A binder for this site on a bacterial DUF695 domain-containing protein has to satisfy the exposed edge of a β-strand lined with acidic side chains. The backbone there offers hydrogen bonds to a partner strand, but the neighbouring carboxylates are costly to shield from water unless they receive a donor or a positive charge in return.

Target sequence: MSFLSRLFDRSAPQPVQDQAVLIYLDGQGLPDEVYTDCDLMTLEEKLEYELGSGKLGVVDGNEVGPREITIFLYGADAEAMVRGIEPILREYPLCNGARVVVRRGAPGAELREFLVEA

Starting minibinder, 64 residues: GKIIREIFTIRMRKKNAERLSERVNMALAASPYKRRIVKAVLEEVPRGGGESDLVLTLLIEYEV

Predicted structure:
Amino acid sequence: MSFLSRLFDRSAPQPVQDQAVLIYLDGQGLPDEVYTDCDLMTLEEKLEYELGSGKLGVVDGNEVGPREITIFLYGADAEAMVRGIEPILREYPLCNGARVVVRRGAPGAELREFLVEA
Amino acid sequence: GKIIREIFTIRMRKKNAERLSERVNMALAASPYKRRIVKAVLEEVPRGGGESDLVLTLLIEYEV
């Protein structure tokens, strides 16, 4: 194994993105027109933009059940992510009444929660 | 007991596929009832730019 090969194998570590923001949208209690008119993918794009298109963190998809819509954000600083997305949480109708869970570490770390209020 | 069946859809970035089991476990734990997977369909969906999402559709069953 050559010296150059070892250099390419030793790329710098990426910043640890083990912190999370979980957004539990109200999947059934909003007016019907909100679910018809307010696209989930549009919300995810707005969140990604406010996260600096990767600088603060990333939107890593969702889970959707009959009454559940959850969006997953990961980054190095969960509190910074919350601050960045707060305008979207207040303004986008699909976020009304959402429960936001903030995890400031790897899975198992202490959680805090808050509700999005109009 | 009454048997309930529900569909969950999990969407995530393919590059983060190592988190898939965690995401499945979260869907199973989202209820006070013991949920089990009856059927699972995994699909890869293009995102553009050479990236893909994984979309996992789960038929979940539990008894009330």

Every structure and binding effect described here is a computational prediction, with no measurement behind it.

At the start, the binder's first strand pairs with the target through backbone hydrogen bonds, from Thr9 to target Val64 and from Arg11 to target Asn62. Binder Arg13, Arg19 and Arg23 form salt bridges with target Glu48, Asp60 and Glu63, respectively. Each design applies its edits to the working design, the best binder so far, and is judged against it.

E6F/R11I/M12I/A27K renders the binder far less potent at binding the target in the prediction. No reliable pose emerges, so the new contacts are unknown. Phenylalanine cannot reproduce binder Glu6's salt bridge with target Arg67, and the other edits fall on the pairing strand or near target Glu63, but the cause cannot be singled out.

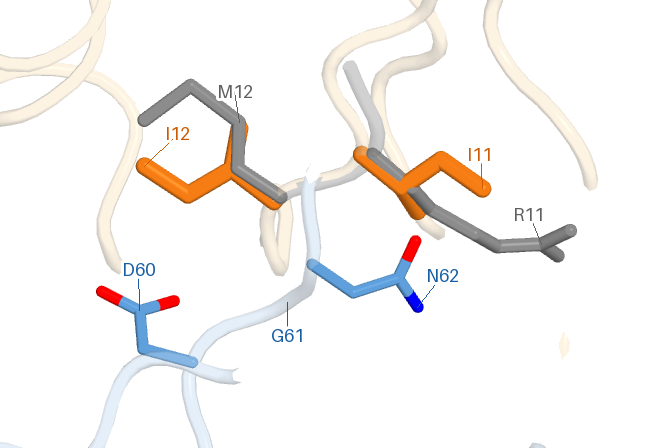
R11I and M12I beside target Asp60, Gly61 and Asn62, with old side chains gray, new ones orange and target residues blue. The close-ups each come from a single predicted structure, whose polar contacts are dashed; a bond that most other predictions lack is treated as absent in the text.

Model output for F8K/R11H/A27R is severely impaired binding, again without a dependable pose. Binder Phe8 had rested against target Gly65, Pro66 and Glu68. Lysine may be a poor substitute for a flat ring on that surface, although the accompanying edits could matter as much.

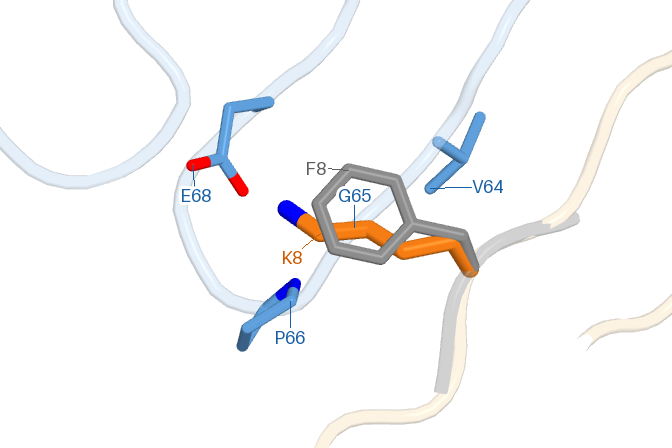
F8K laid onto the earlier pose, beside target Gly65, Pro66 and Glu68.

Carrying F8Y/M12S/M26D, the modelled complex appears much less stable than the starting one. The binder cannot be placed with confidence. Tyrosine preserves the ring at position 8, whereas aspartate puts a charge where binder Met26 lay against target Phe72, plausibly an unwelcome change near an already acidic strand.

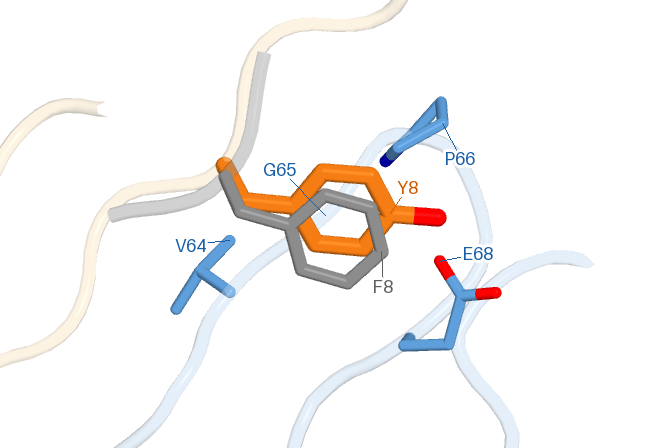
F8Y laid onto the earlier pose, beside target Gly65, Pro66 and Glu68.

From what the model says, T9I/M12Q/A17W likely enhances binding, and it becomes the working design. Binder Ile9 keeps the backbone bond to target Val64, with a side chain well suited to a strand. Gln12 hydrogen-bonds to target Asp60, which methionine only grazed, while Trp17 has no lasting target contact. Binder Arg13 now pairs backbone to backbone with Asp60 and Arg23 gains a salt bridge to it, though Glu22 loses its bridge to target Arg103. Fuller engagement of Asp60 may explain the gain.

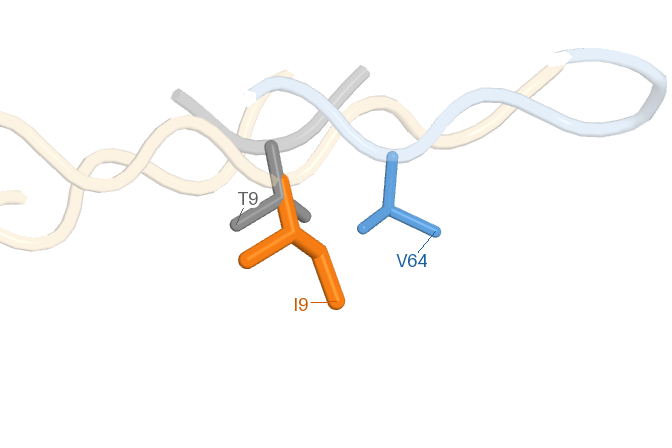
T9I on the binder's first strand, beside target Val64.

The F8Y/E18G/A27L variant is predicted to engage the target about as strongly as the working design, which stays in place. Binder Tyr8 adds a hydrogen bond to target Glu68, Leu27 settles against target Glu63, and position 18 remains out of contact. Binder Glu22 recovers target Arg103, but Arg23 gives up its bonds to target Asp60 and Tyr74, so gains and losses may cancel.

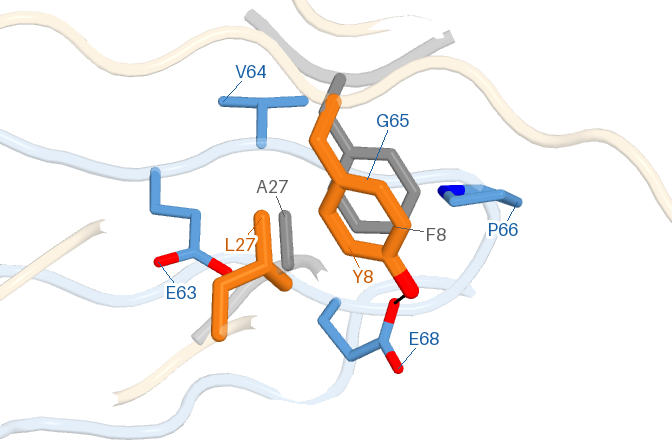
F8Y and A27L with the target stretch from Glu63 to Pro66, and Glu68.

F8Y/I10L/A27L makes the binder more potent by the model's estimate, and these edits are carried forward. Binder Tyr8 again bonds to target Glu68, and Leu10 and Leu27 both lie against target Glu63. Binder Arg23 trades target Asp60 and Tyr74 for the backbone of Asn62, while Glu22 reaches target Arg103 and Pro107. The previous design had E18G in place of I10L, so leucine may fit better here, although it touches the same residue that isoleucine did.

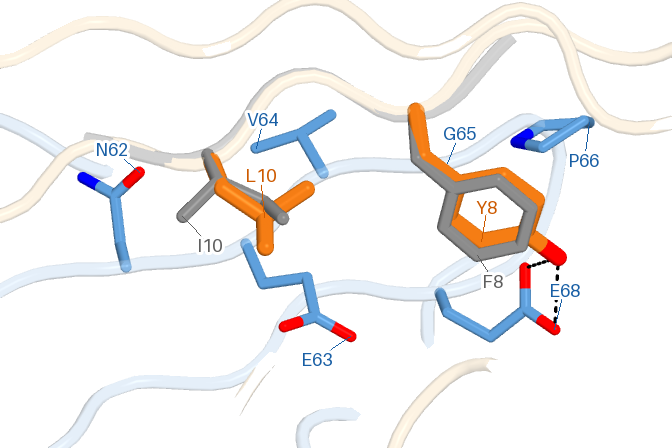
F8Y and I10L near target Glu63, Gly65, Pro66 and Glu68, with the old binder laid onto the new pose.

For L10R/R11K/E22D/L54V, the model reports greatly impaired binding. It finds no convincing pose. Arginine might seem a match for target Glu63, but it replaces a compact hydrophobic side chain, binder Leu10, within the paired strand. Aspartate also shortens the reach of binder Glu22 toward target Arg103. Neither explanation can be checked without a pose.

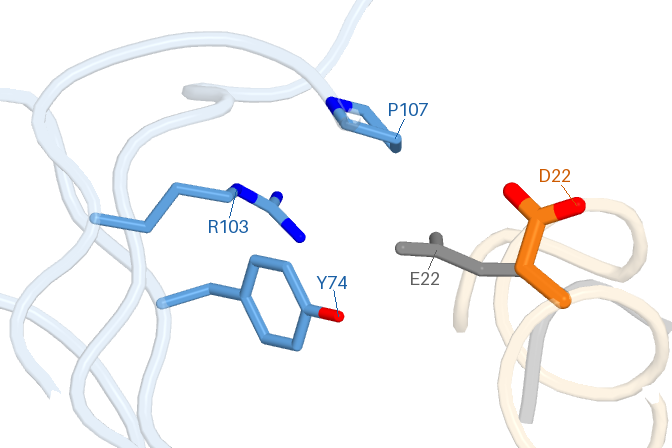
E22D laid onto the earlier pose, near target Tyr74, Arg103 and Pro107.

With N16H/W17F/L42V, the predicted complex appears about as stable as before, and the edits are not kept. Binder His16 only brushes target Asp60, where asparagine had made a hydrogen bond. Positions 17 and 42 have no persistent target contact before or after. The Asn16 bond therefore seems dispensable in this setting.

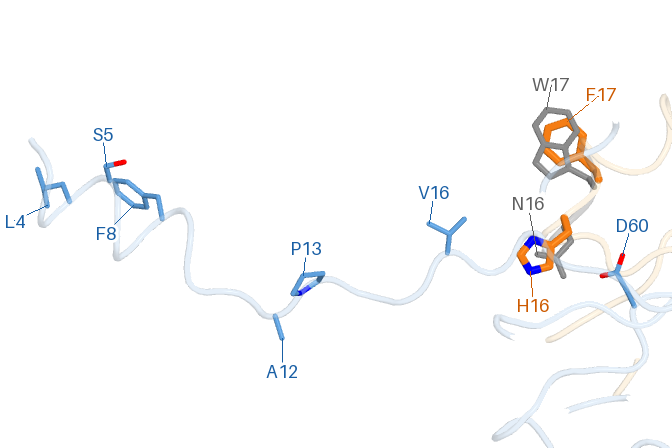
N16H and W17F, with target Asp60, Leu4, Phe8, Ala12 and Pro13 among the residues drawn.

According to the model, R13K/R19Y/Y62W likely diminishes binding sharply. Binder Lys13 reproduces arginine's contacts with target Glu48, Val59 and Asp60, and position 62 loses only a glancing touch on target Arg67. Binder Tyr19 still lies on target Tyr74 but forfeits the salt bridge to Asp60 and the hydrogen bond to the backbone of target Gln17. Losing the charge at position 19 is the most evident suspect.

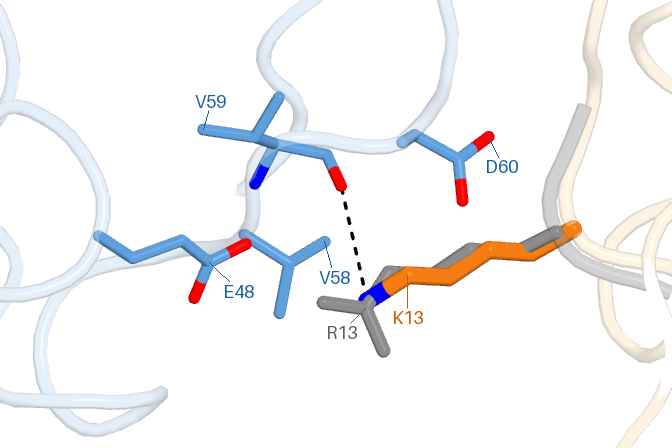
R13K among target Glu48, Val58, Val59 and Asp60.

The E6S/R11S/W17I/M26N variant engages the target less strongly than the working design in the model. Binder Ser6 still touches target Pro66 but has no salt bridge to Arg67, and Ser11 retains the backbone bond to target Asn62. Asn26 loses methionine's faint contact around target Phe72, Leu27 leaves target Glu63, and position 17 stays clear. The missing charge pair and thinner packing may both contribute.

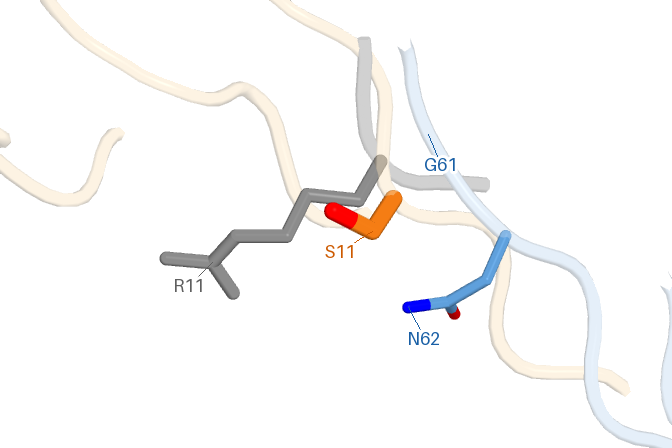
R11S beside target Gly61 and Asn62.

E6Q/K14W/L20S leaves the binder far less potent in the calculation. Binder Gln6 lacks the salt bridge to target Arg67, and position 20 remains off the target. Trp14 makes new contacts with target Val58 and Asp60, and binder Arg23 also reaches Asp60. However, binder Gln12 and Asn16 lose their hydrogen bonds to that aspartate, and Arg13 loses its bond to target Val59. The large ring may be disturbing a polar network worth more than the surface it adds.

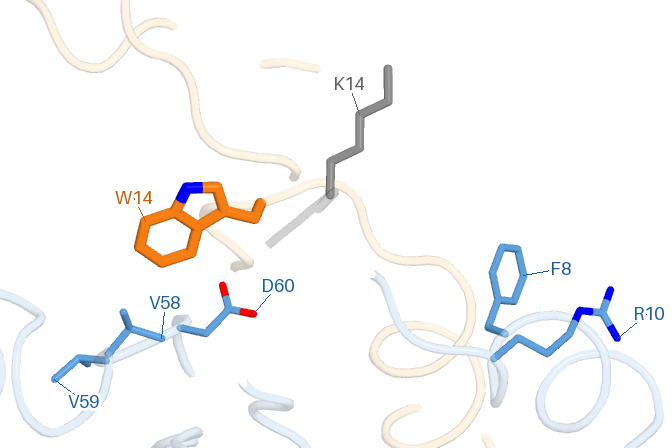
K14W near target Val58, Val59 and Asp60, with target Phe8 and Arg10.

The prediction for L10W/R11K/E22L/R23E is heavily impaired binding. The pose shifts, although binder Trp10 still meets target Glu63 and Lys11 still pairs with target Asn62. Leu22 exchanges the salt bridge to target Arg103 for contact with Pro15. Binder Glu23 stays on target Phe72 but cannot donate arginine's hydrogen bond to the Asn62 backbone. Reversing that charge beside an acidic strand is probably costly, and new contacts from binder Trp17 to target Phe3 and Arg6 do not compensate.

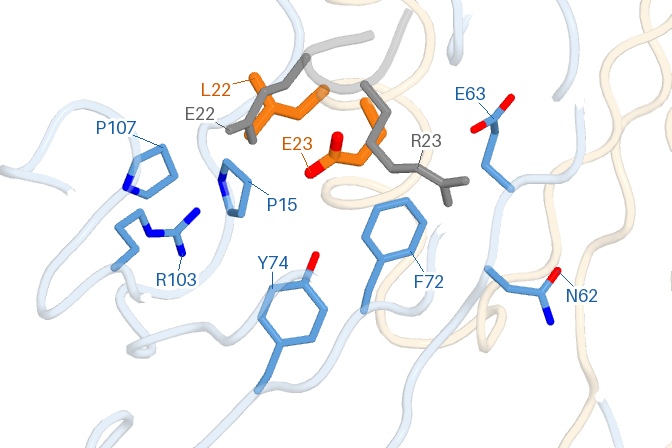
R23E and E22L, with target Asn62, Glu63, Phe72, Arg103 and Pro107 among their surroundings.

Carrying R19F/L20E/R35H, the computed complex appears far less stable than the working design's. Binder Phe19 loses arginine's hold on target Gln17, Asp60 and Tyr74, while Glu20 brings a negative charge close to Asp60. Binder His35 lacks the salt bridge that arginine had formed with target Glu68. The pose moves, and each edit plausibly worsens the charge match to this acidic surface.

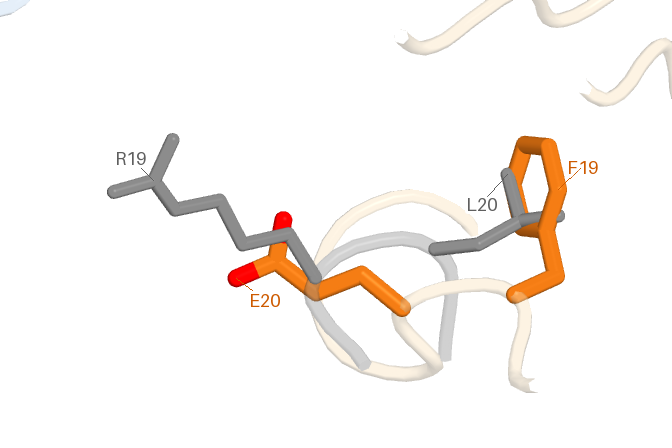
R19F and L20E, with the old binder laid onto the new pose and no target residue near enough to draw.

By the model's account, K2E/E18G/E22Q/V64E likely enhances binding, and it takes over as the working design. The edited side chains explain little: binder Glu2, Gln22 and Glu64 have no stable target contact, and Gly18 merely skims target Pro13. The salt bridge to target Arg103 goes, as do binder Tyr8's bond to target Glu68 and Leu27's contact with target Glu63. Elsewhere, binder Leu20, Ala40 and Leu42 now meet Leu7, Leu4 and Phe3 of the target's N-terminal helix. This added hydrophobic contact may account for the improvement, though no single edit can claim it.

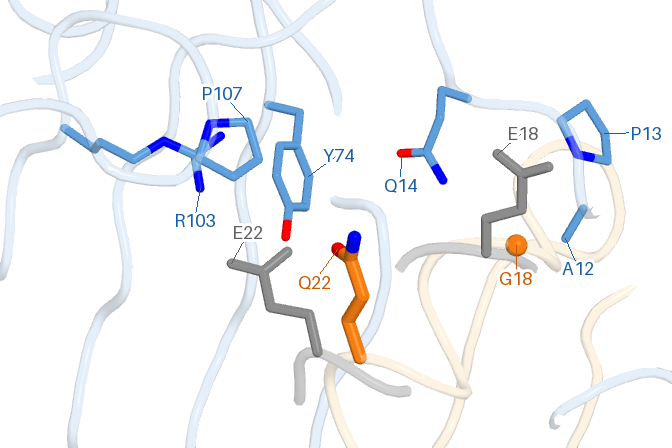
E22Q and E18G, with target Ala12, Pro13, Arg103 and Pro107 among the residues drawn.

The Y8V/L10H/W17E variant is expected to engage the target much less strongly than the working design. Binder Val8 touches target Glu63 instead of covering Gly65 and Pro66. His10 gains a hydrogen bond to Glu63 and contact with target Phe72, but Glu17 abandons target Phe3, Ala12 and Pro13, on which Trp17 had come to rest. Binder Gln12's bond and Arg13's backbone pairing with target Asp60 also go. Removing both aromatic surfaces probably outweighs the new polar contact.

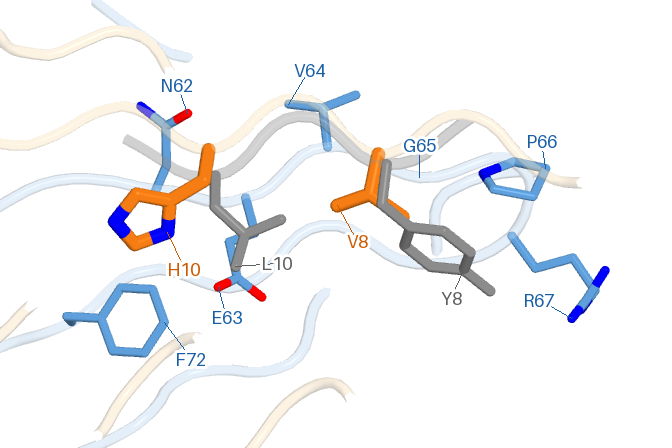
Y8V and L10H along target Asn62 to Arg67, with target Phe72.

R11W/W17P/Q22D/A30R renders the binder much less potent, as modelled. Binder Trp11 keeps the backbone pairing and packs against target Gly61 and Asn62, Arg30 gains salt bridges to target Glu63 and Glu68, and position 22 stays out of contact. Yet Pro17 gives up tryptophan's packing, the pose shifts, and binder Arg19 and Arg23 lose their bridges to target Asp60 and Glu63. The new charge pairs apparently cannot replace the established contacts.

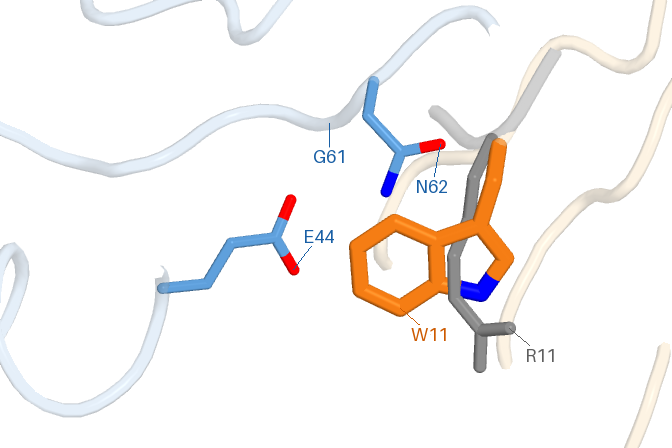
R11W beside target Glu44, Gly61 and Asn62.

Model output for I9A/R19E/R23D/L42K is drastically impaired binding. No trustworthy pose remains. Acids replace the binder arginines that paired with target Asp60 and Glu63, which should turn attraction into repulsion. Lysine also puts a charge where binder Leu42 met target Phe3 and Leu4, and alanine favors the strand conformation less than Ile9 did.

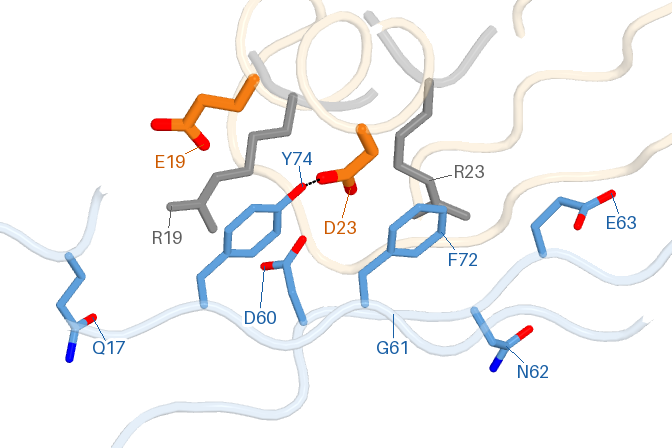
R23D and R19E, with target Asp60, Glu63, Phe72 and Tyr74 among the residues drawn.

With E6L/R13K/S21P/Q22K, the complex appears less stable in the model than the working design's. Binder Lys13 again keeps arginine's contacts, Pro21 touches target Leu7 as serine did, and Lys22 stays off the target. Binder Leu6 retains target Pro66 but loses the salt bridge to Arg67. That loss may contribute, as may the strain of a proline in the binder's helix.

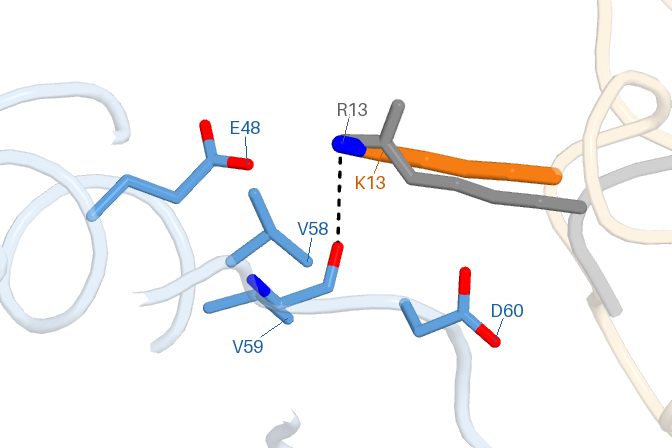
R13K beside target Glu48 and the strand from Val58 to Asp60.

From what the model says, N16S/R19Y/L20M likely weakens binding greatly. Binder Ser16 preserves a hydrogen bond to target Asp60, but Tyr19 loses both the salt bridge to it and the packing on target Tyr74. Met20 no longer reaches target Leu7, and binder Gln12 releases Asp60. The polar network and the hydrophobic patch seem to suffer together.

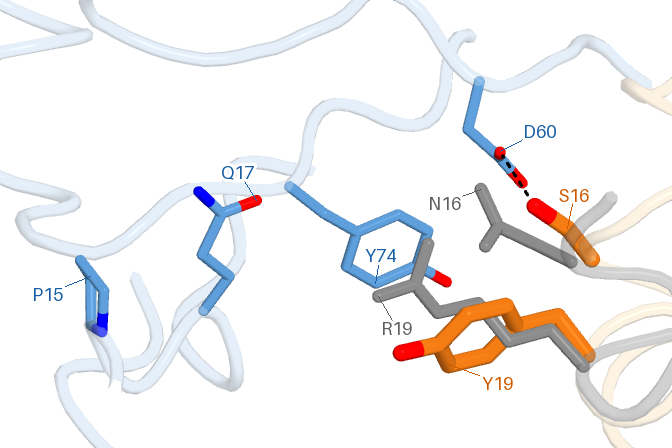
R19Y and N16S near target Pro15, Gln17, Asp60 and Tyr74.

The best design overall is the one completed by K2E/E18G/E22Q/V64E, built on T9I/M12Q/A17W and F8Y/I10L/A27L. It is predicted to bind far better than the starting minibinder, and its interface is modelled with confidence.

Final sequence: GEIIREIYILRQRKKNWGRLSQRVNMLLAASPYKRRIVKAVLEEVPRGGGESDLVLTLLIEYEE

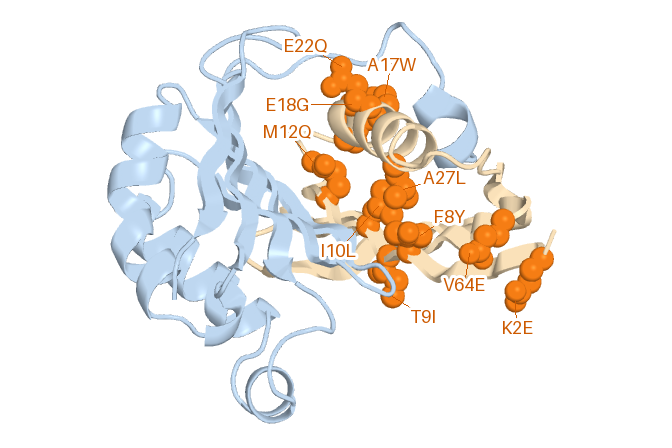
The final complex, with the target pale blue, the binder pale orange and side chains that differ from the start as orange spheres.

The predictions favor a binder whose residues 9, 11 and 13 pair their backbones with target Val64, Asn62 and Asp60, surrounded by donors and positive charges. Binder Arg13 serves target Glu48, Gln12 and Arg19 serve Asp60, and Arg23 serves Glu63 and the Asn62 backbone. Every design that replaces Arg19 or Arg23 fares far worse, though always with other edits present. Binder Glu6 is best kept acidic for target Arg67. Arg11 and Arg13 are also safer left alone, since their replacements occur only in poorer designs, even when the contacts survive.

Around this polar centre, the predictions favor an aromatic ring at binder position 8 over target Gly65 and Pro66, leucine at 10 against target Glu63, and hydrophobic side chains at 17, 20 and 42 for the target's N-terminal segment. The salt bridge to target Arg103 and the hydrogen bond to target Glu68 appear expendable. They disfavor acids facing the acidic strand, charges on the hydrophobic patch, and added bulk or charge pairs that come at the expense of the network around target Asp60.